# Editing an antibody Fv against the rstn3 carrier domain

The target is the carrier domain of the highly reducing polyketide synthase rstn3 from *Aspergillus nomiae* NRRL.

Target sequence: AVKVTTLGLILARFSKLVLLPVHKIDPGKALAHYGMDSMISAELKSWAWKEFTVDLPFLGLLDQSLTFDDLAEKVVALA

Starting Fv, numbered sequentially along each chain: VH: QVQLVQSGAEVKKPGASVKVSCKAFGYTFTKYPMHWVRQAPGQGLEWVGWIMLSSGLTNYAQKFQGRVTMTRDTSISTAYMELSRLRSDDTAVYYCARTGWSNDDEEIWGQGTMVTVSS VL: DIQMTQSPSSVSASVGDRVTIACRASESVSNYLNWYQQRPGKAPQLLIYAASSLASGVPSRFSGSGSGTDFTLTINSLQPEDFATYYCQQQLNSPFTFGGGTKLEIK

Structure prediction before any mutation:
């Protein structure tokens, strides 16, 4: 599967968590730029397990430099 | 300097397809998403869909799902919208528009491409 | 789909007048509401984003207000170049629907 589908699912989920439309989220920017915090990290970790059966590290999701593109690549690599 | 230049007017018969191009100048093509909007003669604006130019991820209005395909060629900074199985009510000016990720980014529209569908 | 209803459909006004155009969404769009100006034969041009913020280069005589379902574009002291058609658009949920437009004509 192409990384595009995974990126789309991540953006859609994050969009709902932060109440920001997907078309306003630059996937080349860090999740932290858009309000990633410990609560959202826990939600994304739980969601990634359910959606992809991928265990994303909680603290890795809080990395200030982690972009949506980076996350999609990590999910594809771990799936 | 920043601009979007669209392909020329098209006349098509019902049942045919059309592919409109939108070439970007003066900025990094893949930085921003591209929207497509159409306007039938004398009518209002209708959103068709968007494409995330960096990834190729698309989102289409449901009424066009199955008939529209949005693509891009990053090597020539060009976005495309293809609409198939054309009908007379697809007659419209089709616009591409670059929107920004933040509210400070400038929104840029192409000049529009008239597509006429007539038997 | 979120339906966007504009009123009036047209308005006749004189240079120097104050004009108000309304836009109502069928469900809340928060502040994800844009206003566009379209002069005849031209592409639309963004005037207002996020319900009330002026786009770059837009004169201060344009202002936007509202949130949720009810929005207003106000043009103070109309200028000759303001005679155009105005559209609202919600950008919260796909499809990003436009209002039906309001044509502003010179009296």
């Amino acid at each position: 599967a192409v990384k595009v589908t995974t990126l789309g699912l991540i953006l859609a989920r994050f969009s709902k968590l932060v109440l920001l439309p997907v078309h306003k989220i630059d996937p080349g920017k860090a999740l932290a730029h858009y309000g990633m915090d410990s609560m959202i990290s826990a939600e994304l970790k739980s969601w990634a397990w359910k959606e992809f059966t991928v265990d994303l590290p909680f603290l890795g999701l809080l990395d200030q430099s982690l972009t949506f593109d980076d996350l999609a690549e990590k999910v594809v690599a771990l799936a | 300097q920043v601009q979007l230049v669209q392909s020329g007017a098209e006349v098509k018969k019902p049942g045919a397809s059309v592919k409109v191009s939108c070439k970007a100048f003066g900025y990094t093509f893949t930085k921003y998403p591209m929207h497509w909007v159409r306007q039938a003669p004398g009518q209002g604006l209708e959103w068709v869909g968007w494409i995330m130019l960096s990834s190729g991820l698309t989102n289409y209005a449901q009424k066009f799902q199955g008939r529209v395909t949005m693509t891009r060629d990053t090597s020539i900074s060009t976005a495309y919208m293809e609409l198939s199985r054309l009908r007379s009510d697809d007659t419209a000016v089709y616009y591409c528009a670059r929107t920004g990720w933040s509210n400070d980014d400038e929104e840029i529209w192409g000049q529009g491409t008239m597509v006429t569908v007539s038997s | 789909d979120i339906q966007m209803t504009q009123s009036p459909s047209s308005v006749s006004a004189s240079v120097g007048d104050r004009v108000t155009i309304a836009c109502r969404a069928s469900e809340s769009v928060s502040n994800y509401l844009n206003w566009y100006q379209q002069r005849p034969g031209k592409a639309p041009q963004l005037l207002i984003y996020a319900a009330s913020s002026l786009a770059s280069g837009v004169p201060s005589r344009f202002s936007g207000s509202g949130s949720g379902t009810d929005f207003t574009l106000t043009i103070n002291s109309l200028q000759p170049e303001d005679f155009a058609t105005y559209y609202c658009q919600q950008q919260l949920n796909s499809p990003f629907t436009f209002g039906g437009g309001t044509k502003l004509e010179i009296k």

All structures and outcomes here are computed rather than measured, with changes in binding judged by how a structure prediction model scores each variant's interface.

## Round 1: heavy W101->F

Heavy W101->F, in CDR-H3, scores below the starting design. The side chain stays aromatic but becomes smaller and loses a hydrogen bond donor. Neither design is placed reliably on the target, so contacts cannot explain the decline. The start remains the best design so far.

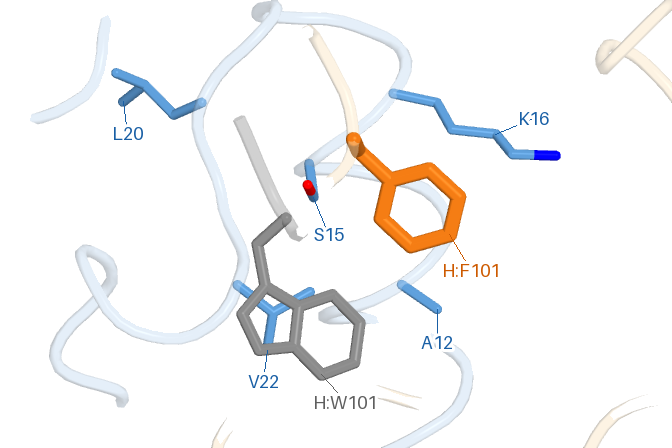
Heavy W101->F, with the old binder laid onto the new pose, showing the old side chain in gray, the new in orange, and target A12, S15, K16, L20 and V22 in blue. Dashes in these pictures mark polar contacts in a single prediction; some don't hold up in repeat predictions, and the text doesn't count them.

## Round 2: light Q91->D

Light Q91->D, in CDR-L3, gives a better predicted binder and is carried forward. The Fv now settles against a target loop and short helix. Light D91 forms a salt bridge with target K24 and rests against target H23, with which it also makes a backbone hydrogen bond. Pairing an acid with the lysine plausibly anchors a position that neutral glutamine leaves uncertain.

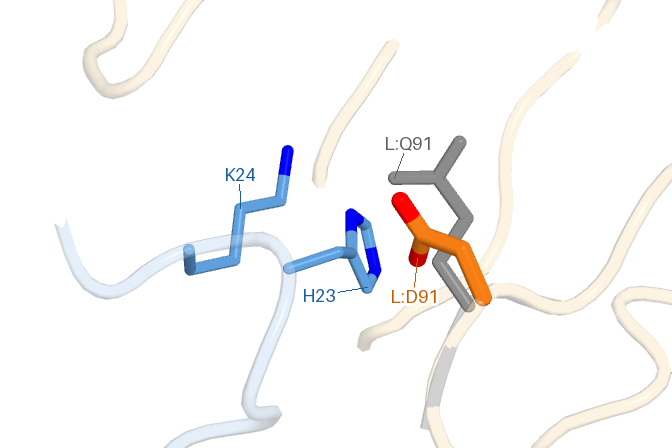
Light Q91->D beside target H23 and K24.

## Round 3: light Y32->V

With light Y32->V, in CDR-L1, the modelled interaction gets much weaker. Light Y32 lies against target P21, whereas the valine variant has no dependable placement. Aromatic faces stack well on proline rings, and valine probably lacks the reach and surface to substitute. Tyrosine stays.

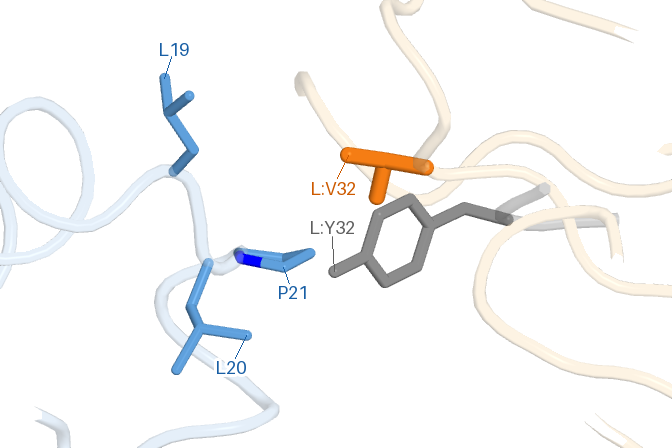
Light Y32->V near target L19, L20 and P21.

## Round 4: heavy G100->F / heavy W101->H / light F96->L

Heavy G100->F / heavy W101->H / light F96->L is far inferior by the score and is dropped. In the best design so far, heavy W101 spans target H23 through P27 and hydrogen bonds to target D26. Heavy G100 grazes target K24, and light F96, in CDR-L3, meets target H23. The variant loses this defined arrangement. Added bulk at the glycine or a smaller ring beside it could unsettle CDR-H3, but the effects cannot be separated.

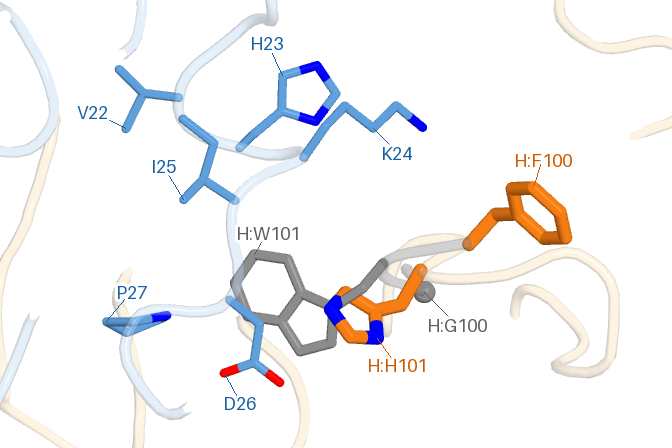
Heavy G100->F / heavy W101->H, laid onto the earlier pose, with target V22 through P27.

## Round 5: heavy M52->E / heavy W101->E / light F96->K

Heavy M52->E / heavy W101->E / light F96->K is much less likely to bind, by the model, and is set aside. Heavy M52, in CDR-H2, normally nestles against target L11 and P27. All three edits turn hydrophobic contact residues into charged ones, and the placement becomes uncertain. Burying charge is a likely cost, and heavy E101 may also repel target D26.

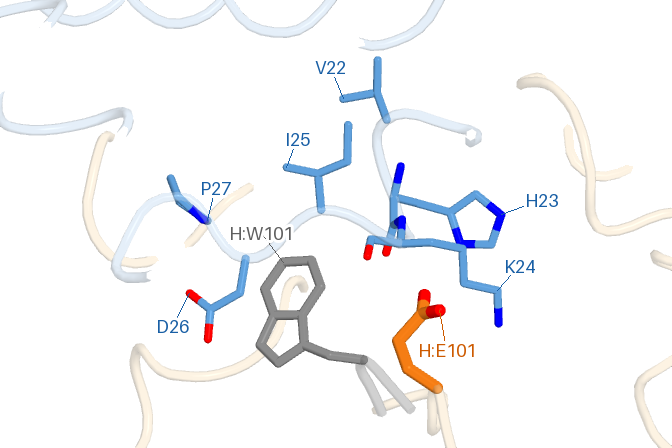
Heavy W101->E, overlaid on the earlier pose, with target V22 through P27.

## Round 6: heavy S54->I / heavy W101->T / light D91->H

Heavy S54->I / heavy W101->T / light D91->H scores far below the best design so far and is discarded. Heavy S54, in CDR-H2, only skims target P27, but the other edits remove the broad CDR-H3 ring and the acid paired with target K24. Either loss could explain why the model no longer finds a clear orientation.

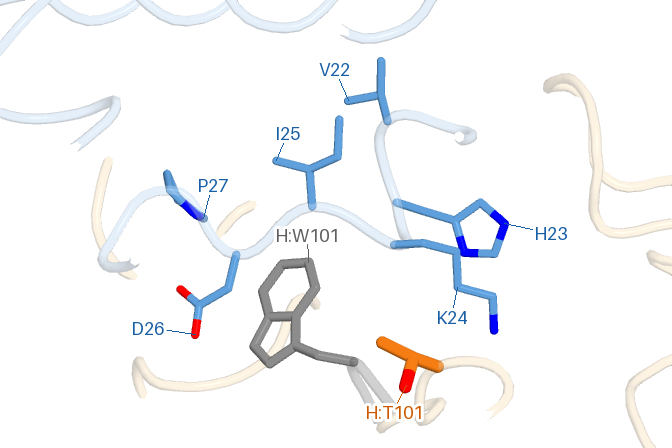
Heavy W101->T, laid onto the earlier pose, beside target V22 through P27.

## Round 7: heavy W101->F / light D91->E / light F96->L

Heavy W101->F / light D91->E / light F96->L is superior by the score and becomes the best design so far. Heavy F101 covers target H23 through D26, giving up tryptophan's hydrogen bond and its contact with target P27. Light E91 keeps the salt bridge to target K24 and hydrogen bonds to target H23, which light L96 still touches. Elsewhere, light Y32 gains a hydrogen bond to the backbone of target L19, and light L92 packs against that leucine.

Heavy W101->F alone lowers the score in round 1. Its effect may depend on the surrounding residues, or the light chain edits may outweigh its cost.

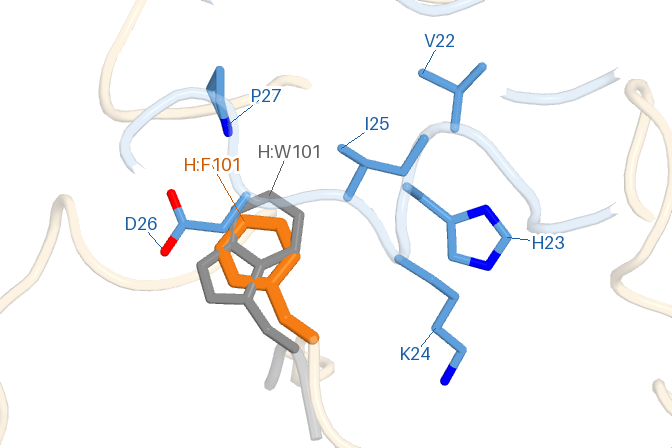
Heavy W101->F alongside target V22 through P27.

## Round 8: light L92->M

Light L92->M, in CDR-L3, makes a poorer predicted binder. Leucine's contact with target L19 gives way to a glancing touch on target P21. Both side chains are hydrophobic, so the difference probably lies in shape or in methionine's greater flexibility. Leucine is retained.

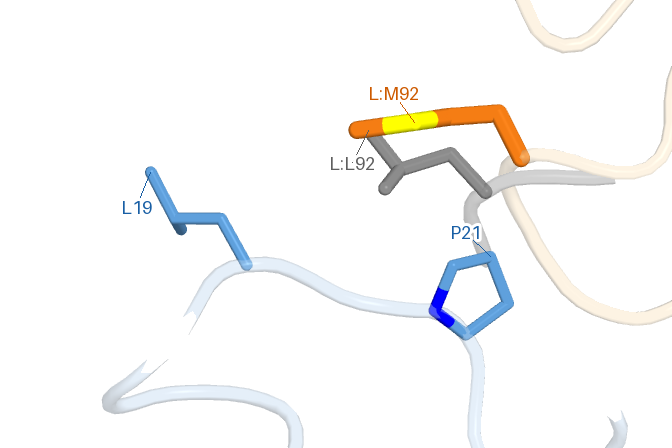
Light L92->M with target L19 and P21.

## Round 9: heavy P33->L

With heavy P33->L, in CDR-H1, the modelled interaction gets much stronger, and the edit is kept. Proline hardly reaches target H23, while leucine sits against it. Heavy F101 gains target P27, and heavy N103, in CDR-H3, gains a hydrogen bond to target K24. In exchange, heavy H35 and F101 leave target H23, and light Y32 loses its bond to target L19. The longer side chain appears to fill space beside the histidine and let neighbouring residues settle differently.

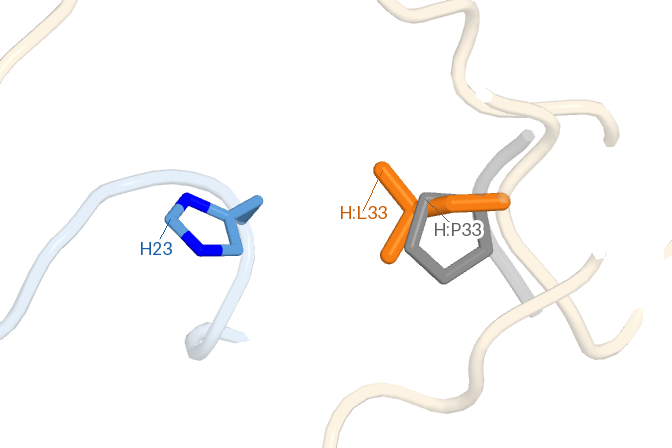
Heavy P33->L next to target H23.

## Round 10: heavy S55->Y / heavy N103->D / light E91->T

Heavy S55->Y / heavy N103->D / light E91->T scores about level with the best design so far and is not adopted. Heavy S55, in CDR-H2, only brushes target V4 and L7. Tyrosine reaches target L7, P27 and D69 and hydrogen bonds to the backbone of target G28. Light T91 makes a backbone hydrogen bond with target H23, while the salt bridge to target K24 passes to heavy D103. Gains and losses may cancel, suggesting that either chain can supply the lysine's partner.

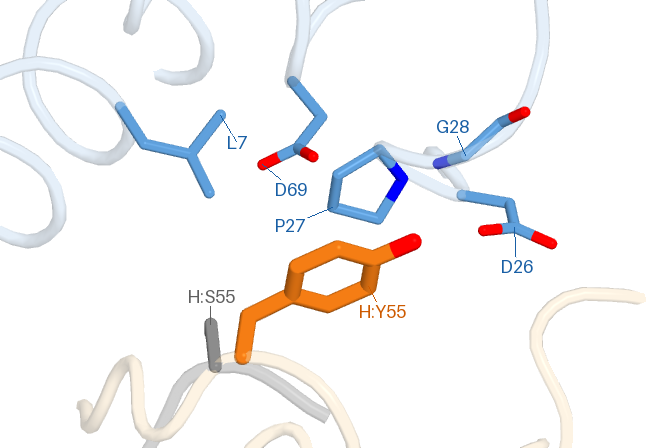
Heavy S55->Y among target L7, D26, P27, G28 and D69.

## Round 11: heavy W50->Y / heavy L57->K / heavy F101->R

Heavy W50->Y / heavy L57->K / heavy F101->R is a much poorer predicted binder and is dropped. Before the edits, CDR-H2 presses heavy W50 against target V22 and H23, and heavy L57 against target V4 and G8. Afterward, no reliable complex emerges. A smaller ring may cover less surface, lysine may suit the nonpolar helix patch poorly, and arginine may repel target K24.

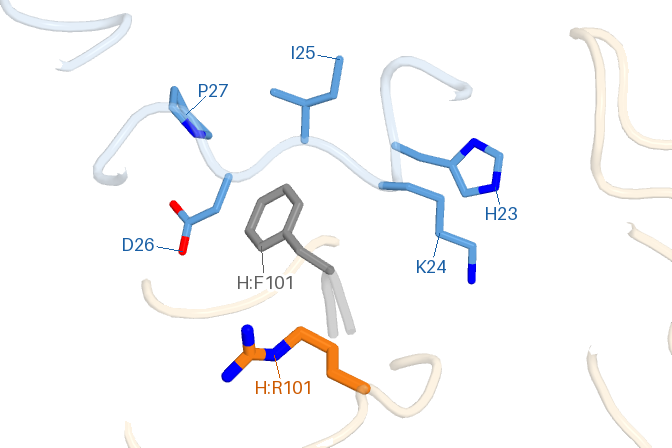
Heavy F101->R, overlaid on the earlier pose, with target H23 through P27.

## Round 12: heavy M52->I

Heavy M52->I leaves predicted binding essentially unchanged, so methionine stays. Isoleucine retains the contact with target P27 but loses those with target L11 and V22. Methionine's extra reach therefore seems dispensable when the replacement is also hydrophobic.

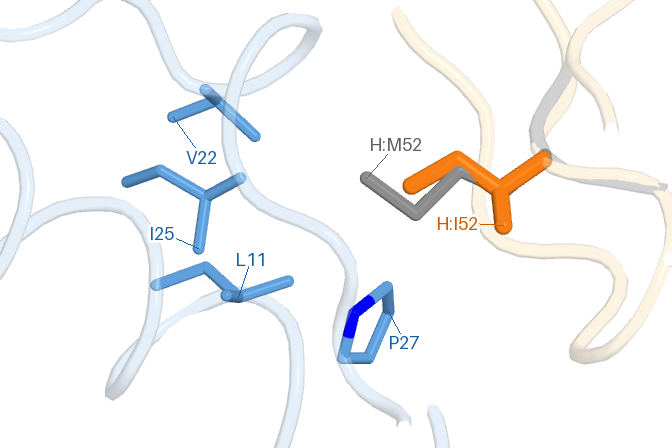
Heavy M52->I with target L11, V22, I25 and P27.

## Round 13: heavy L57->D / light E91->D / light L96->V

Heavy L57->D / light E91->D / light L96->V is far less likely to bind, by the model, and is not kept. It puts a charge beside target V4 and G8 and shortens both edited light chain partners of target H23, leaving the orientation unresolved. Light D91 is compatible with the interface in round 2, so the other edits are likelier causes, though neither is tested alone.

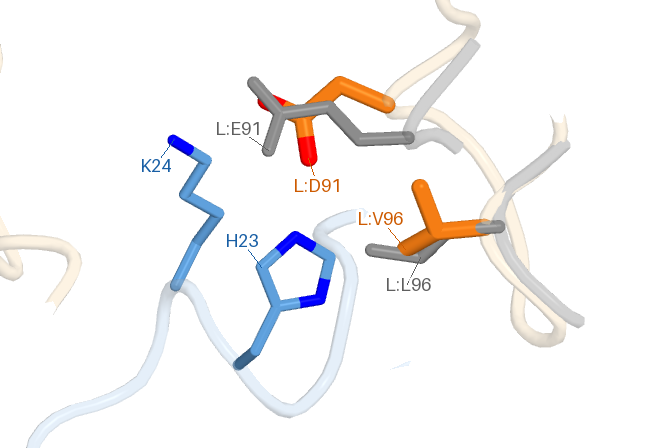
Light E91->D / light L96->V, laid onto the earlier pose, with target H23 and K24.

## Round 14: heavy S55->L

Heavy S55->L is inferior by the score, and serine stays. Leucine lies against target L7 and P27, where serine makes only marginal contact with the target. The contacts do not explain the decline: added packing does not guarantee a better prediction.

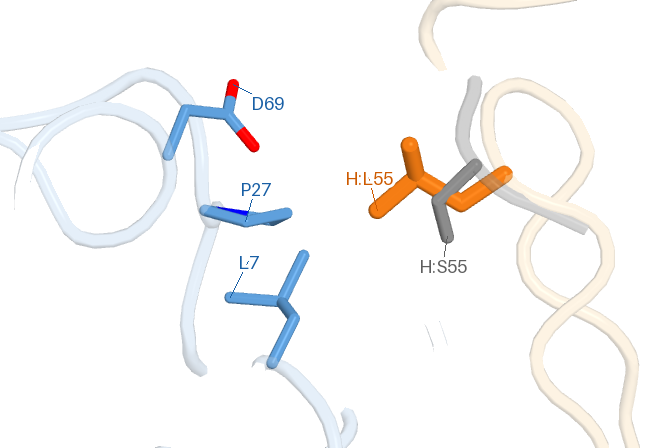
Heavy S55->L near target L7, P27 and D69.

## Round 15: light Y32->E

Light Y32->E scores far below the best design so far and is rejected. Tyrosine covers target L20 and P21, whereas glutamate merely grazes target K24. Light L96 also loses target H23, although light E91 gains a backbone hydrogen bond with it. Together with round 3, this suggests that the site needs a broad aromatic surface, which neither a small hydrophobic residue nor an acid supplies.

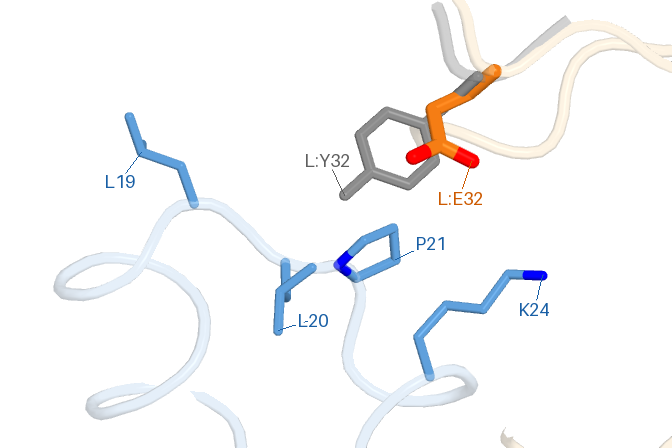
Light Y32->E with target L19, L20, P21 and K24.

## Round 16: heavy S55->N / heavy F101->W / light L92->N

With heavy S55->N / heavy F101->W / light L92->N, the modelled interaction gets far weaker, and the edits are discarded. Heavy F101 lines target K24 through P27, heavy S55 is peripheral, and light L92 by now only skims target P21. The variant cannot be placed with confidence. Tryptophan fits in round 2, so either the adjusted interface accommodates it less well or the asparagines carry a cost.

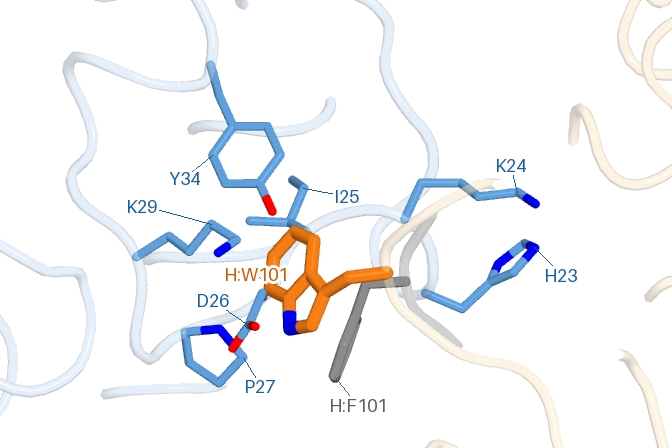
Heavy F101->W, overlaid on the earlier pose, with target H23 through P27, K29 and Y34.

## Heavy P33->L / heavy W101->F / light Q91->E / light F96->L

The best design overall comes from round 9 and combines the edits kept in rounds 2, 7 and 9. It scores far above the start and has a confidently predicted interface.

Final Fv: VH: QVQLVQSGAEVKKPGASVKVSCKAFGYTFTKYLMHWVRQAPGQGLEWVGWIMLSSGLTNYAQKFQGRVTMTRDTSISTAYMELSRLRSDDTAVYYCARTGFSNDDEEIWGQGTMVTVSS VL: DIQMTQSPSSVSASVGDRVTIACRASESVSNYLNWYQQRPGKAPQLLIYAASSLASGVPSRFSGSGSGTDFTLTINSLQPEDFATYYCQQELNSPLTFGGGTKLEIK

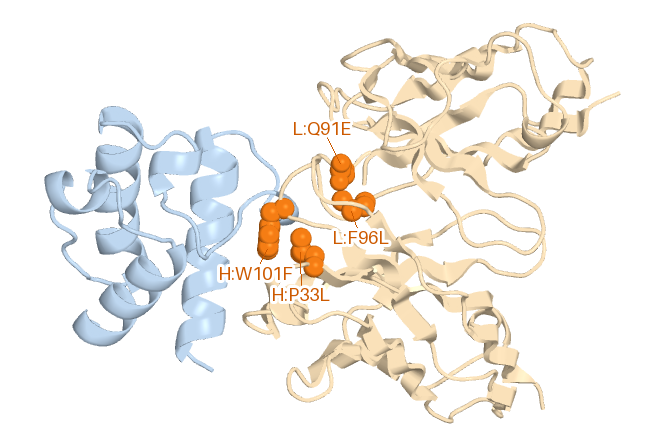
The final complex, with the target in pale blue, the binder in pale orange, and side chains that differ from the start as orange spheres.

The predictions favor hydrophobic packing around target H23, supplied by heavy L33, heavy W50 and light L96, together with an acidic partner for target K24. Light E91 provides that charge, supported by a hydrogen bond from heavy N103. On either side, they favor aromatic rings: light Y32 over target L20 and P21, and heavy F101 along target K24 through P27. Nonpolar heavy M52 and L57 extend the interface onto the target helix bearing V4, G8 and L11, with isoleucine tolerated at heavy 52.

The edits to avoid are valine or glutamate at light 32 and, less severely, methionine at light 92 or leucine at heavy 55. Charges at heavy 52, 57 and 101 or light 96 also appear unfavorable, though that evidence comes only from combined edits.